# Changing an antibody Fv against a DtxR family regulator

A methionine on a β-strand of the target, a DtxR family transcriptional regulator (Mn-dependent transcriptional regulator/ferrous iron transport protein A) from Thermoactinomycetaceae, lay in a nonpolar patch bordered by arginines. An antibody Fv was modelled against this patch. All structures and outcomes described here were computed rather than measured.

Target: MSECRVGTKGRIKNVQLKESYRNRVMDLGLTPGTEIEVVRKALLGDPIVIRFRGYQMGFRRSDVKGIQIETGN

Starting Fv: VH: QVQLQESGPGLVKPSETLSLTCAVSGHSISKDDNLGWIRQPPGRGLEWIGSILYDGRAFTNPSLKSRATISVDTSKNQFSLKLNSVTAADTAVYYCARRMSYEGGKFYWGQGTLVTVSS VL: DIQLTQSPSFLSASVGDRVTIICRASQGFYIILAWYQQKPGKAPKLLIYANDSLESGVPSRFSGSGSGTEFTLTISSLQPEDFATYYCQQLQMPPYTFGQGTKVEIK

Backbone model:
């Protein structure tokens, strides 16, 4: 997740997040099997905006290191 | 161009249900949309009422104490708000709003419609 | 839920002044904050989205910045048409709350 560029699409394989994010974002559906897309990043490439299940949320790349995605071929 | 238009009764009696519909034109409601309702009492600030996703998952502002229900009808390209047990405090301009996944994290707003709660 | 508090709630300034409005959040978030301008009797008008992106047709004297718990709207040189109430809104997570508003009057 942390090295993905704008337009990267994938499906969440595994989620390990800081506890400050965990309960709330997992309730919104940031969970294994969910499709995600990186849709924006700030000028320096961090923080980023991730789209999933109709939400768009801003994260620092360090905050999403624990999200593993599976991209298509 | 995508446009949003609120419709519904402009006058609602106390204790009854306020019911509004938002018609979407220029673009079909899709699974990437987040659909919302906002209100503003006269002379006061903006209040987020709630939102619904295409798949029916809805989130309402806890300040409304579960009185608000939001629904979507994709066959009519519309979404709706019902607010139960209204009082004069529910008098406001009501706006519908839509966030599309392709539009960079912003909501597009309707023009707004005034709903007055009065005997 | 993320609560937003604007400061000041009211401000009086002269044409040409630099105006700064602060939006403080109860929980830190990044990027997805909008600023609106509202004139009496009219719907709010989007000025800034995604914290620092200028909406089409909005003059370049408006700018946004910030992250975490503090976000700022700046008007670099206040114009007569900038009399309005300004609102911030967080779009990070539902409910997508607003600040209470900042009324700007010209002296």

Numbering runs sequentially along each chain. Binder residues carry VH or VL, and all others belong to the target. Initially, the VL loops covered M57 and its surroundings, while VH faced R51 and the stretch from R53 to Q56. Each variant was built from and compared with the baseline, the best design up to that point.

## VL Q92R

Once VL Q92R was made, the Fv was predicted to grip far more loosely. The CDR-L3 glutamine had rested against M57 and hydrogen-bonded to the G58 backbone. Arginine, longer and charged, probably could not reproduce that fit. The variant had no reliable binding pose, so its contacts were unknown.

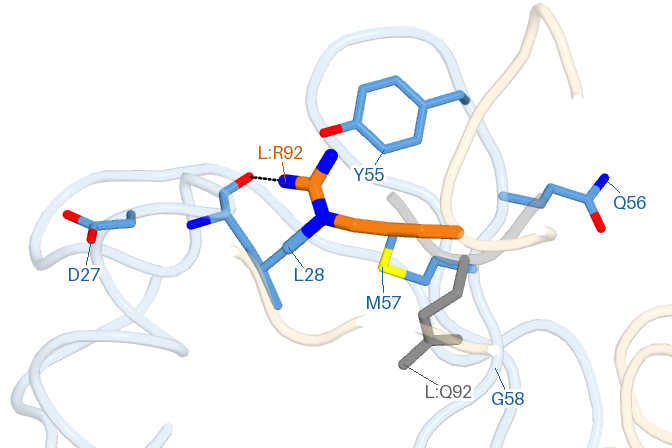
VL Q92R near target M57 and G58, with the old side chain gray, the new one orange and target residues blue. Only one of the repeated predictions is pictured each time, with dashes for its possible hydrogen bonds; only those that persist from model to model count as bonds in the text.

## VH D32R + VL Y30Q + VL Y96R

Put simply, VH D32R + VL Y30Q + VL Y96R made predicted binding much weaker. The VL Y30 ring had lain against P47, F59 and R60, while the other two positions only grazed the target. Losing the ring or adding positive charge near R51 might explain why no dependable pose emerged.

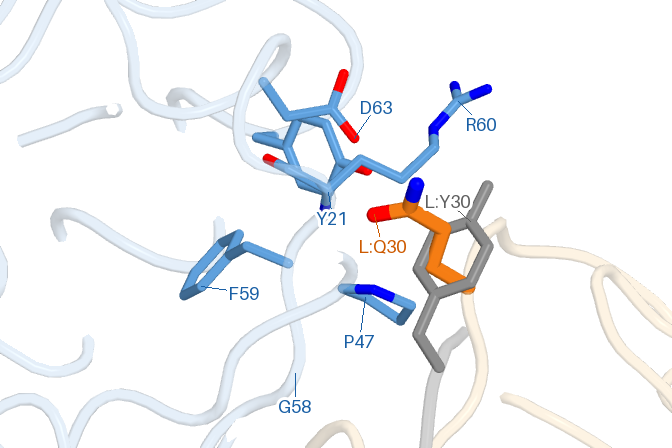
VL Y30Q overlaid on the baseline pose, with target P47, F59 and R60.

## VH L53P + VL P94I

VH L53P + VL P94I was classed as strongly affinity-reducing in the prediction. VH L53 had contacted G54 and Y55, and VL P94 had met L28 and Y55 while its backbone hydrogen-bonded to R24. Adding one proline and removing another could have reshaped both loops, though the new contacts were uncertain.

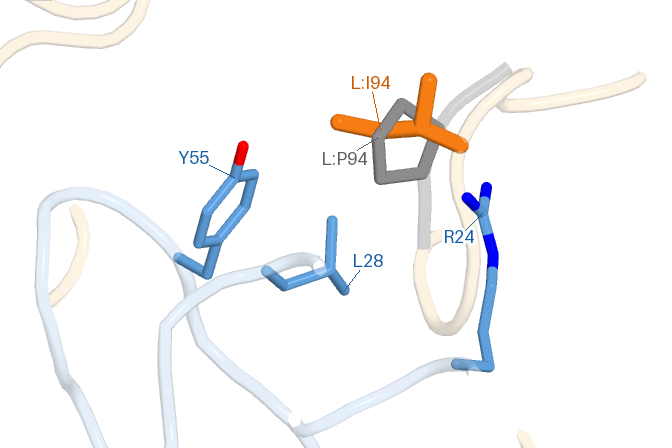
VL P94I overlaid on the baseline pose, with target R24, L28 and Y55.

## VL Q92I

With VL Q92I in place, the modelled grip was far looser and the pose unreliable. Isoleucine is nonpolar like M57, but its branched side chain cannot hydrogen-bond to G58. Hydrophobicity alone was apparently insufficient here.

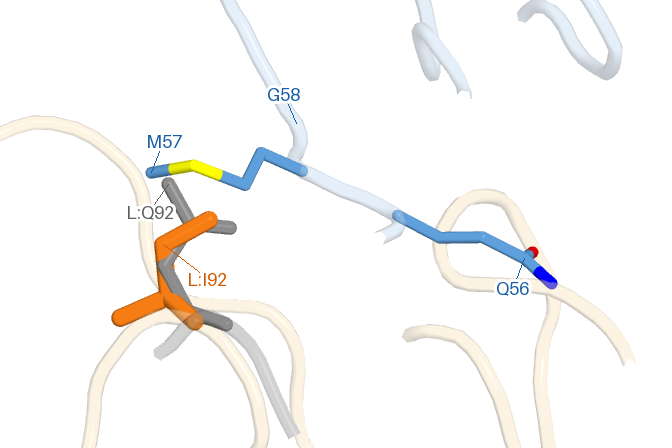
VL Q92I overlaid on the baseline pose, with target Q56, M57 and G58.

## VH G104K + VL Q92Y

VH G104K + VL Q92Y was predicted to make the Fv stick much less tightly. A bulky ring replaced the glutamine beside M57, and lysine replaced a glycine that had brushed R40 and Q56. Crowding and charge repulsion were both plausible, with no trustworthy structure to separate them.

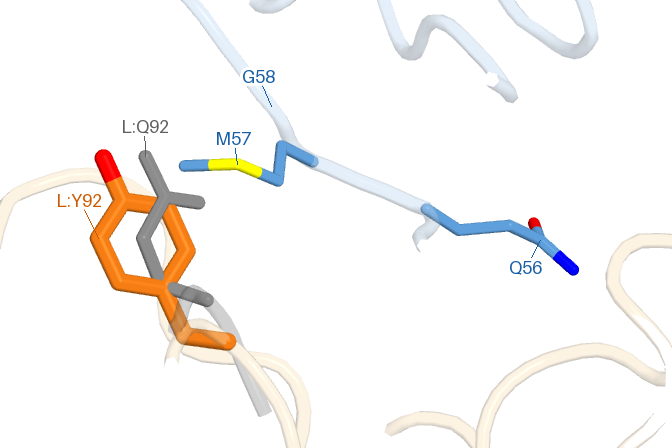
VL Q92Y with target Q56, M57 and G58.

## VH S101L + VL P95M

For VH S101L + VL P95M, the computed effect was a large loss of affinity. The small CDR-H3 serine had sat against R51, and the CDR-L3 proline had scarcely reached R24. The variant could not be placed reliably, perhaps because of added bulk or an altered loop.

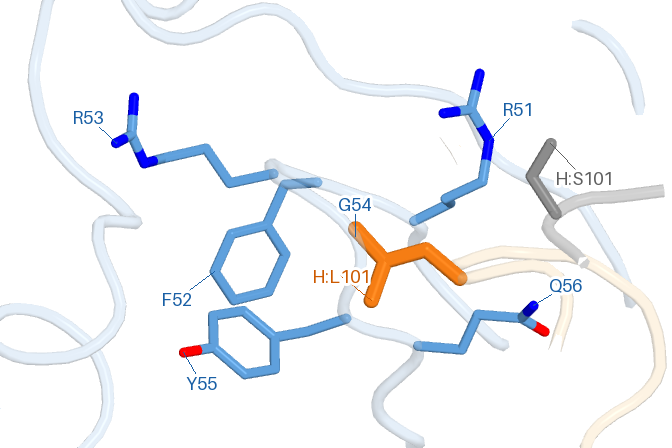
VH S101L overlaid on the baseline pose, with target R51 through Q56.

## VH D32L + VL Q92A + VL P94R

Once VH D32L + VL Q92A + VL P94R was introduced, the expected grip weakened sharply and the pose became uncertain. The changes removed an acid near R51, the glutamine bonded to G58 and the proline against L28 and Y55. Any of these losses could have contributed.

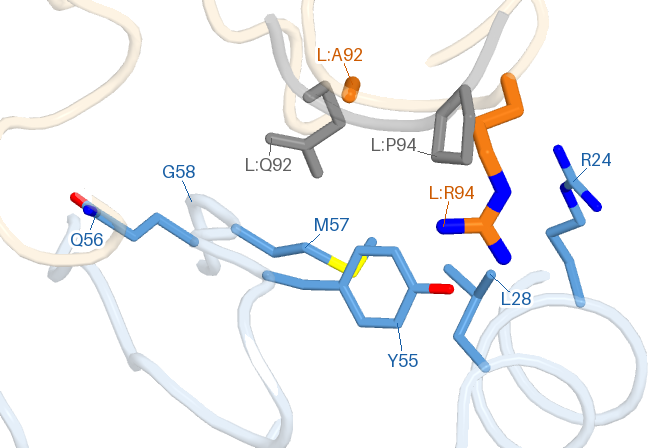
VL Q92A + VL P94R overlaid on the baseline pose, with target L28, Y55, M57 and G58.

## VH N34F

VH N34F made the modelled Fv stick far less tightly, without a dependable pose. The CDR-H1 asparagine had only skimmed G54 and Y55, but light contact need not mean spare room, and a phenyl ring may have been too large.

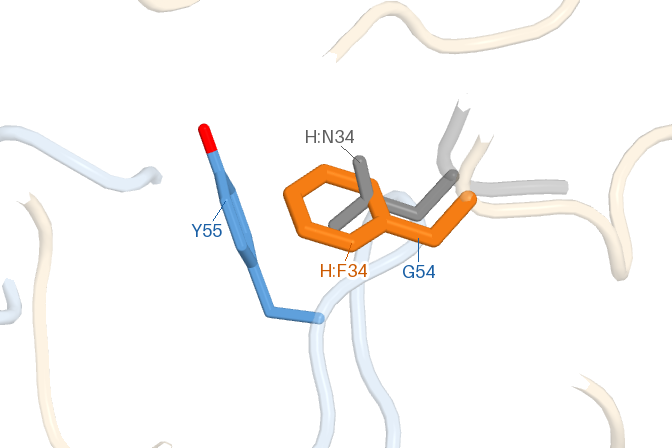
VH N34F overlaid on the baseline pose, with target G54 and Y55.

## VH R57N

VH R57N was predicted to be affinity-enhancing. The CDR-H2 arginine had pressed against R53, bringing like charges together, whereas the neutral asparagine only brushed R53 and Y55. VH L53 gained contact with R53, although VH F59 lost Y55 and VL S53 lost its hydrogen bond to R40. Relief of repulsion probably outweighed those losses. This variant became the baseline.

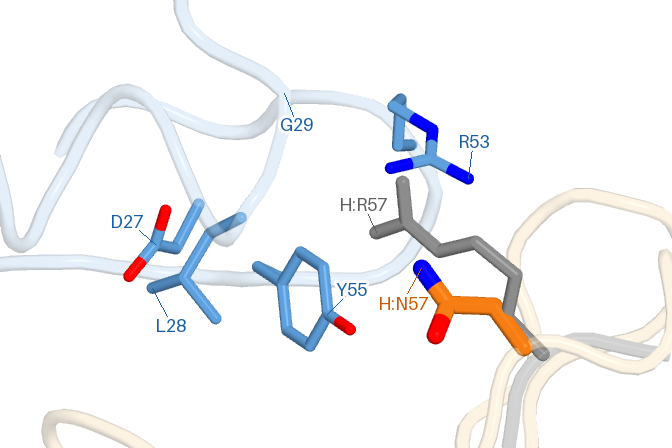
VH R57N with target L28, R53 and Y55.

## VH D32E + VL Q92W

After VH D32E + VL Q92W, the Fv was expected to hold far more loosely. In the baseline, VH D32 now formed a salt bridge with R51. Glutamate kept that charge, so suspicion fell on the large tryptophan beside M57 and G58, although neither change was isolated and the pose was unreliable.

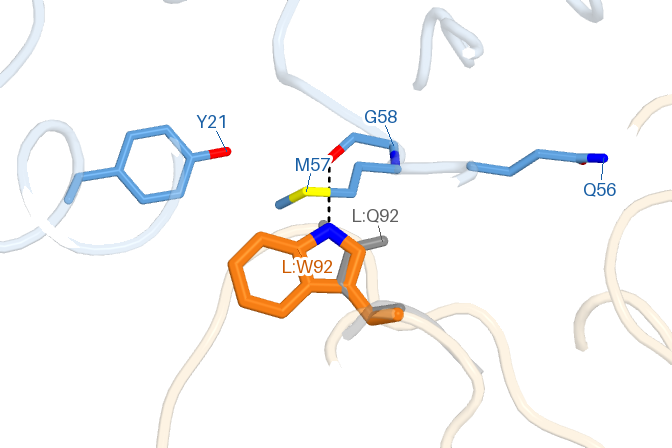
VL Q92W with target Y21, M57 and G58.

## VH D32K + VH L53H

In short, VH D32K + VH L53H greatly weakened predicted binding. Lysine reversed the charge paired with R51, and histidine put a polar ring where leucine had fitted against R53, G54 and Y55. Either might have left the Fv without a settled pose.

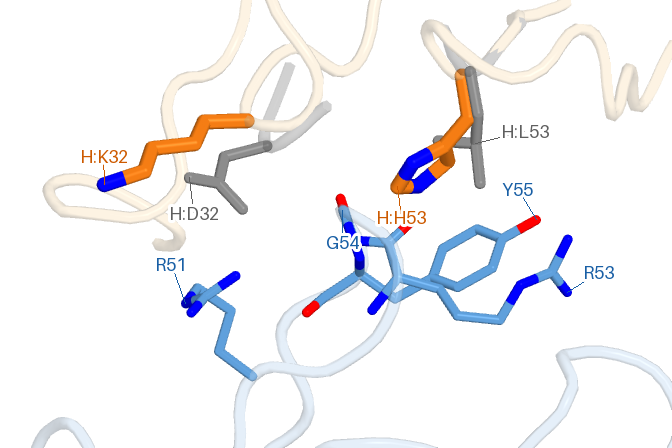
VH D32K + VH L53H overlaid on the baseline pose, with target R51, R53, G54 and Y55.

## VH R99T

VH R99T came out as roughly affinity-neutral in the prediction. Both side chains made only glancing contact with Q56. Elsewhere, VL F29 gained Y21, M57 and F59, while VL Y30 lost F59 and VL I31 lost P47 and V49. These shifts may have cancelled out, and the change was not kept.

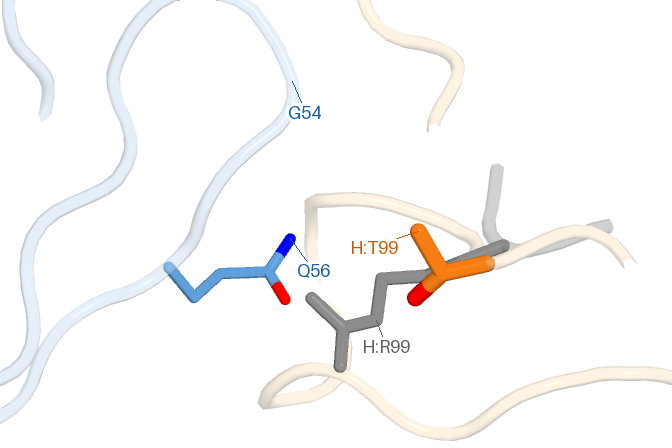
VH R99T with target G54 and Q56.

## VH F59V + VL Y30D

With VH F59V + VL Y30D, the computed grip became far looser and the pose doubtful. VH F59 had leaned on L28, and VL Y30 had covered P47 and G58 through R60, hydrogen-bonding to the arginine. Aspartate could in principle pair with R60, but any such attraction apparently did not make up for the lost rings.

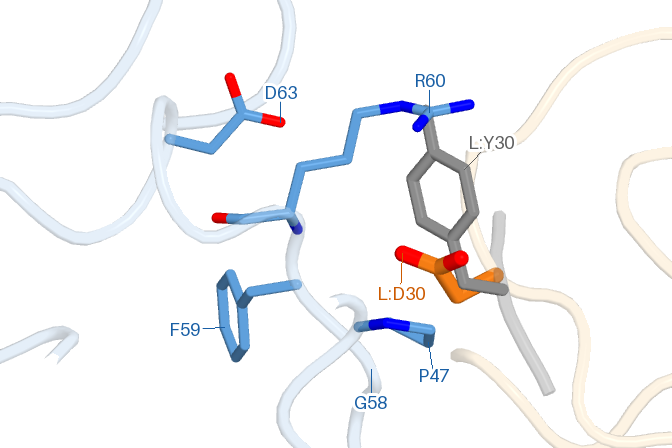
VL Y30D with target P47, F59, R60 and D63.

## VH D32Y + VH F59K

Put simply, VH D32Y + VH F59K made the Fv stick more tightly in the model. Tyrosine lay against R51 in place of the salt bridge, while lysine gave up close contact with L28 and merely skirted D27, L28 and Y55. Aromatic rings can associate favorably with arginine, and lysine may have suited the acidic D27, but credit could not be divided. Both changes entered the baseline.

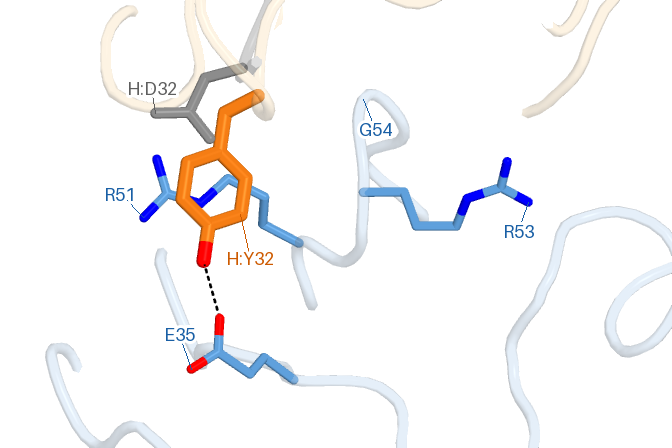
VH D32Y with target E35, R51 and R53.

## VH Y32D + VL P94L

VH Y32D + VL P94L was computed to be strongly affinity-reducing, with no reliable pose. The tyrosine against R51 reverted to an aspartate that earlier baselines had tolerated. That pointed tentatively to VL P94, whose rigid ring may have held CDR-L3 against L28 and Y55.

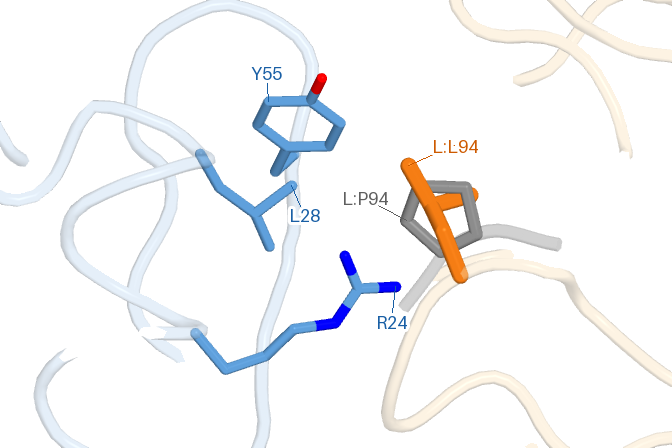
VL P94L overlaid on the baseline pose, with target R24, L28 and Y55.

## VL Y30S

Once VL Y30S was made, the predicted hold was much weaker and the placement uncertain. Serine kept a hydroxyl but lacked the ring that had spanned P47, G58, F59 and R60. This single change suggested a need for broad aromatic contact, consistent with the glutamine and aspartate variants.

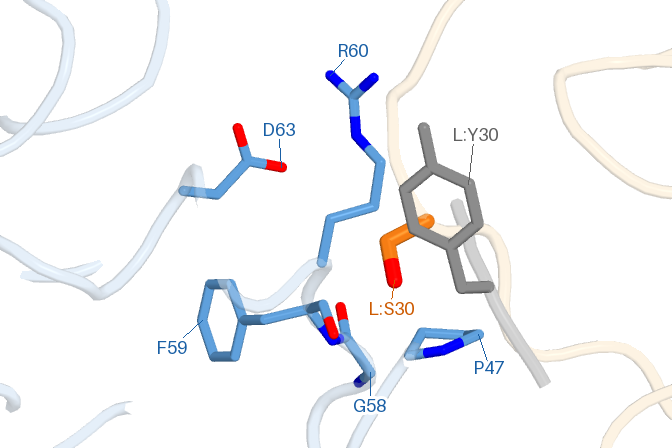
VL Y30S overlaid on the baseline pose, with target P47, G58, F59 and R60.

## VH M100E + VL S53K + VL L91T

VH M100E + VL S53K + VL L91T tightened predicted binding. VH E100 made a backbone hydrogen bond to Q56, which methionine had only grazed. VL K53 gave up the hydrogen bond to R40 that serine had regained, and VL T91, like the leucine, scarcely met Q56. VL F29 settled against Y21, V25 and M57, while VL Y30 lost F59 and R60 and VL I31 lost P47. Loop repositioning may have helped, but the contacts did not single out a responsible change. All three were kept.

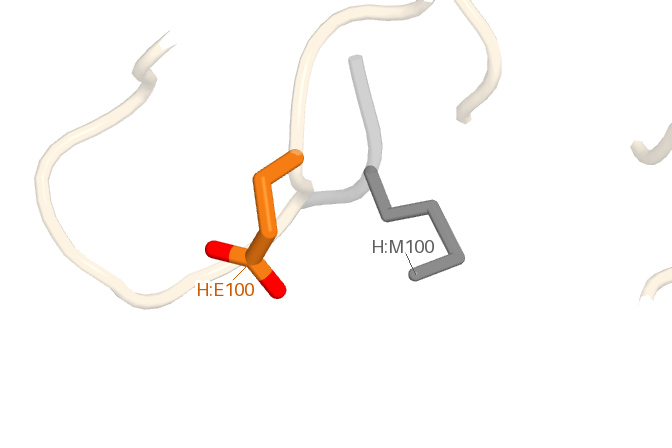
VH M100E, with no target residue close enough to be drawn.

## The final design and the target's preferences

The best design carried VH D32Y + R57N + F59K + M100E and VL S53K + L91T. It was predicted to bind far better than the starting Fv, with a confidently modelled interface.

Final Fv: VH: QVQLQESGPGLVKPSETLSLTCAVSGHSISKYDNLGWIRQPPGRGLEWIGSILYDGNAKTNPSLKSRATISVDTSKNQFSLKLNSVTAADTAVYYCARRESYEGGKFYWGQGTLVTVSS VL: DIQLTQSPSFLSASVGDRVTIICRASQGFYIILAWYQQKPGKAPKLLIYANDKLESGVPSRFSGSGSGTEFTLTISSLQPEDFATYYCQQTQMPPYTFGQGTKVEIK

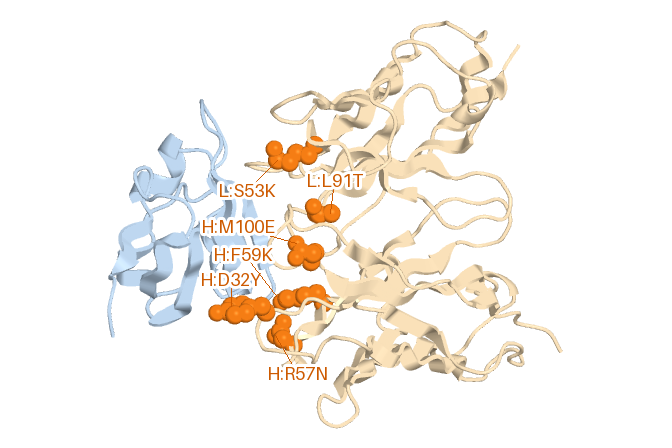
The final complex, with the target pale blue, the binder pale orange and side chains that differ from the start as orange spheres.

The predictions favored nonpolar cover for M57, supplied by VL F29, VL I32 and VL M93, together with a glutamine at VL 92 to hydrogen-bond to the G58 backbone. They also favored an aromatic ring at VL 30 beside P47 and, on the evidence of combined changes only, proline at VL 94 against L28 and Y55.

Around the target's arginines, the favored design used aromatic, neutral or acidic partners. VH Y32 and VH Y102 lay against R51, while R53 contacted VH L53 and formed a salt bridge with VH D55, with neutral VH N57 nearby. The compact VH N34 hydrogen-bonded to the G54 backbone, and VH E100 and VH S101 made backbone hydrogen bonds to Q56.

The predictions argued against replacing VL Q92, shrinking VL Y30, putting a bulky ring at VH 34 or pressing an arginine against R53. Positive charge appeared tolerable at the margins, where VH K59 and VL K53 made only light contact.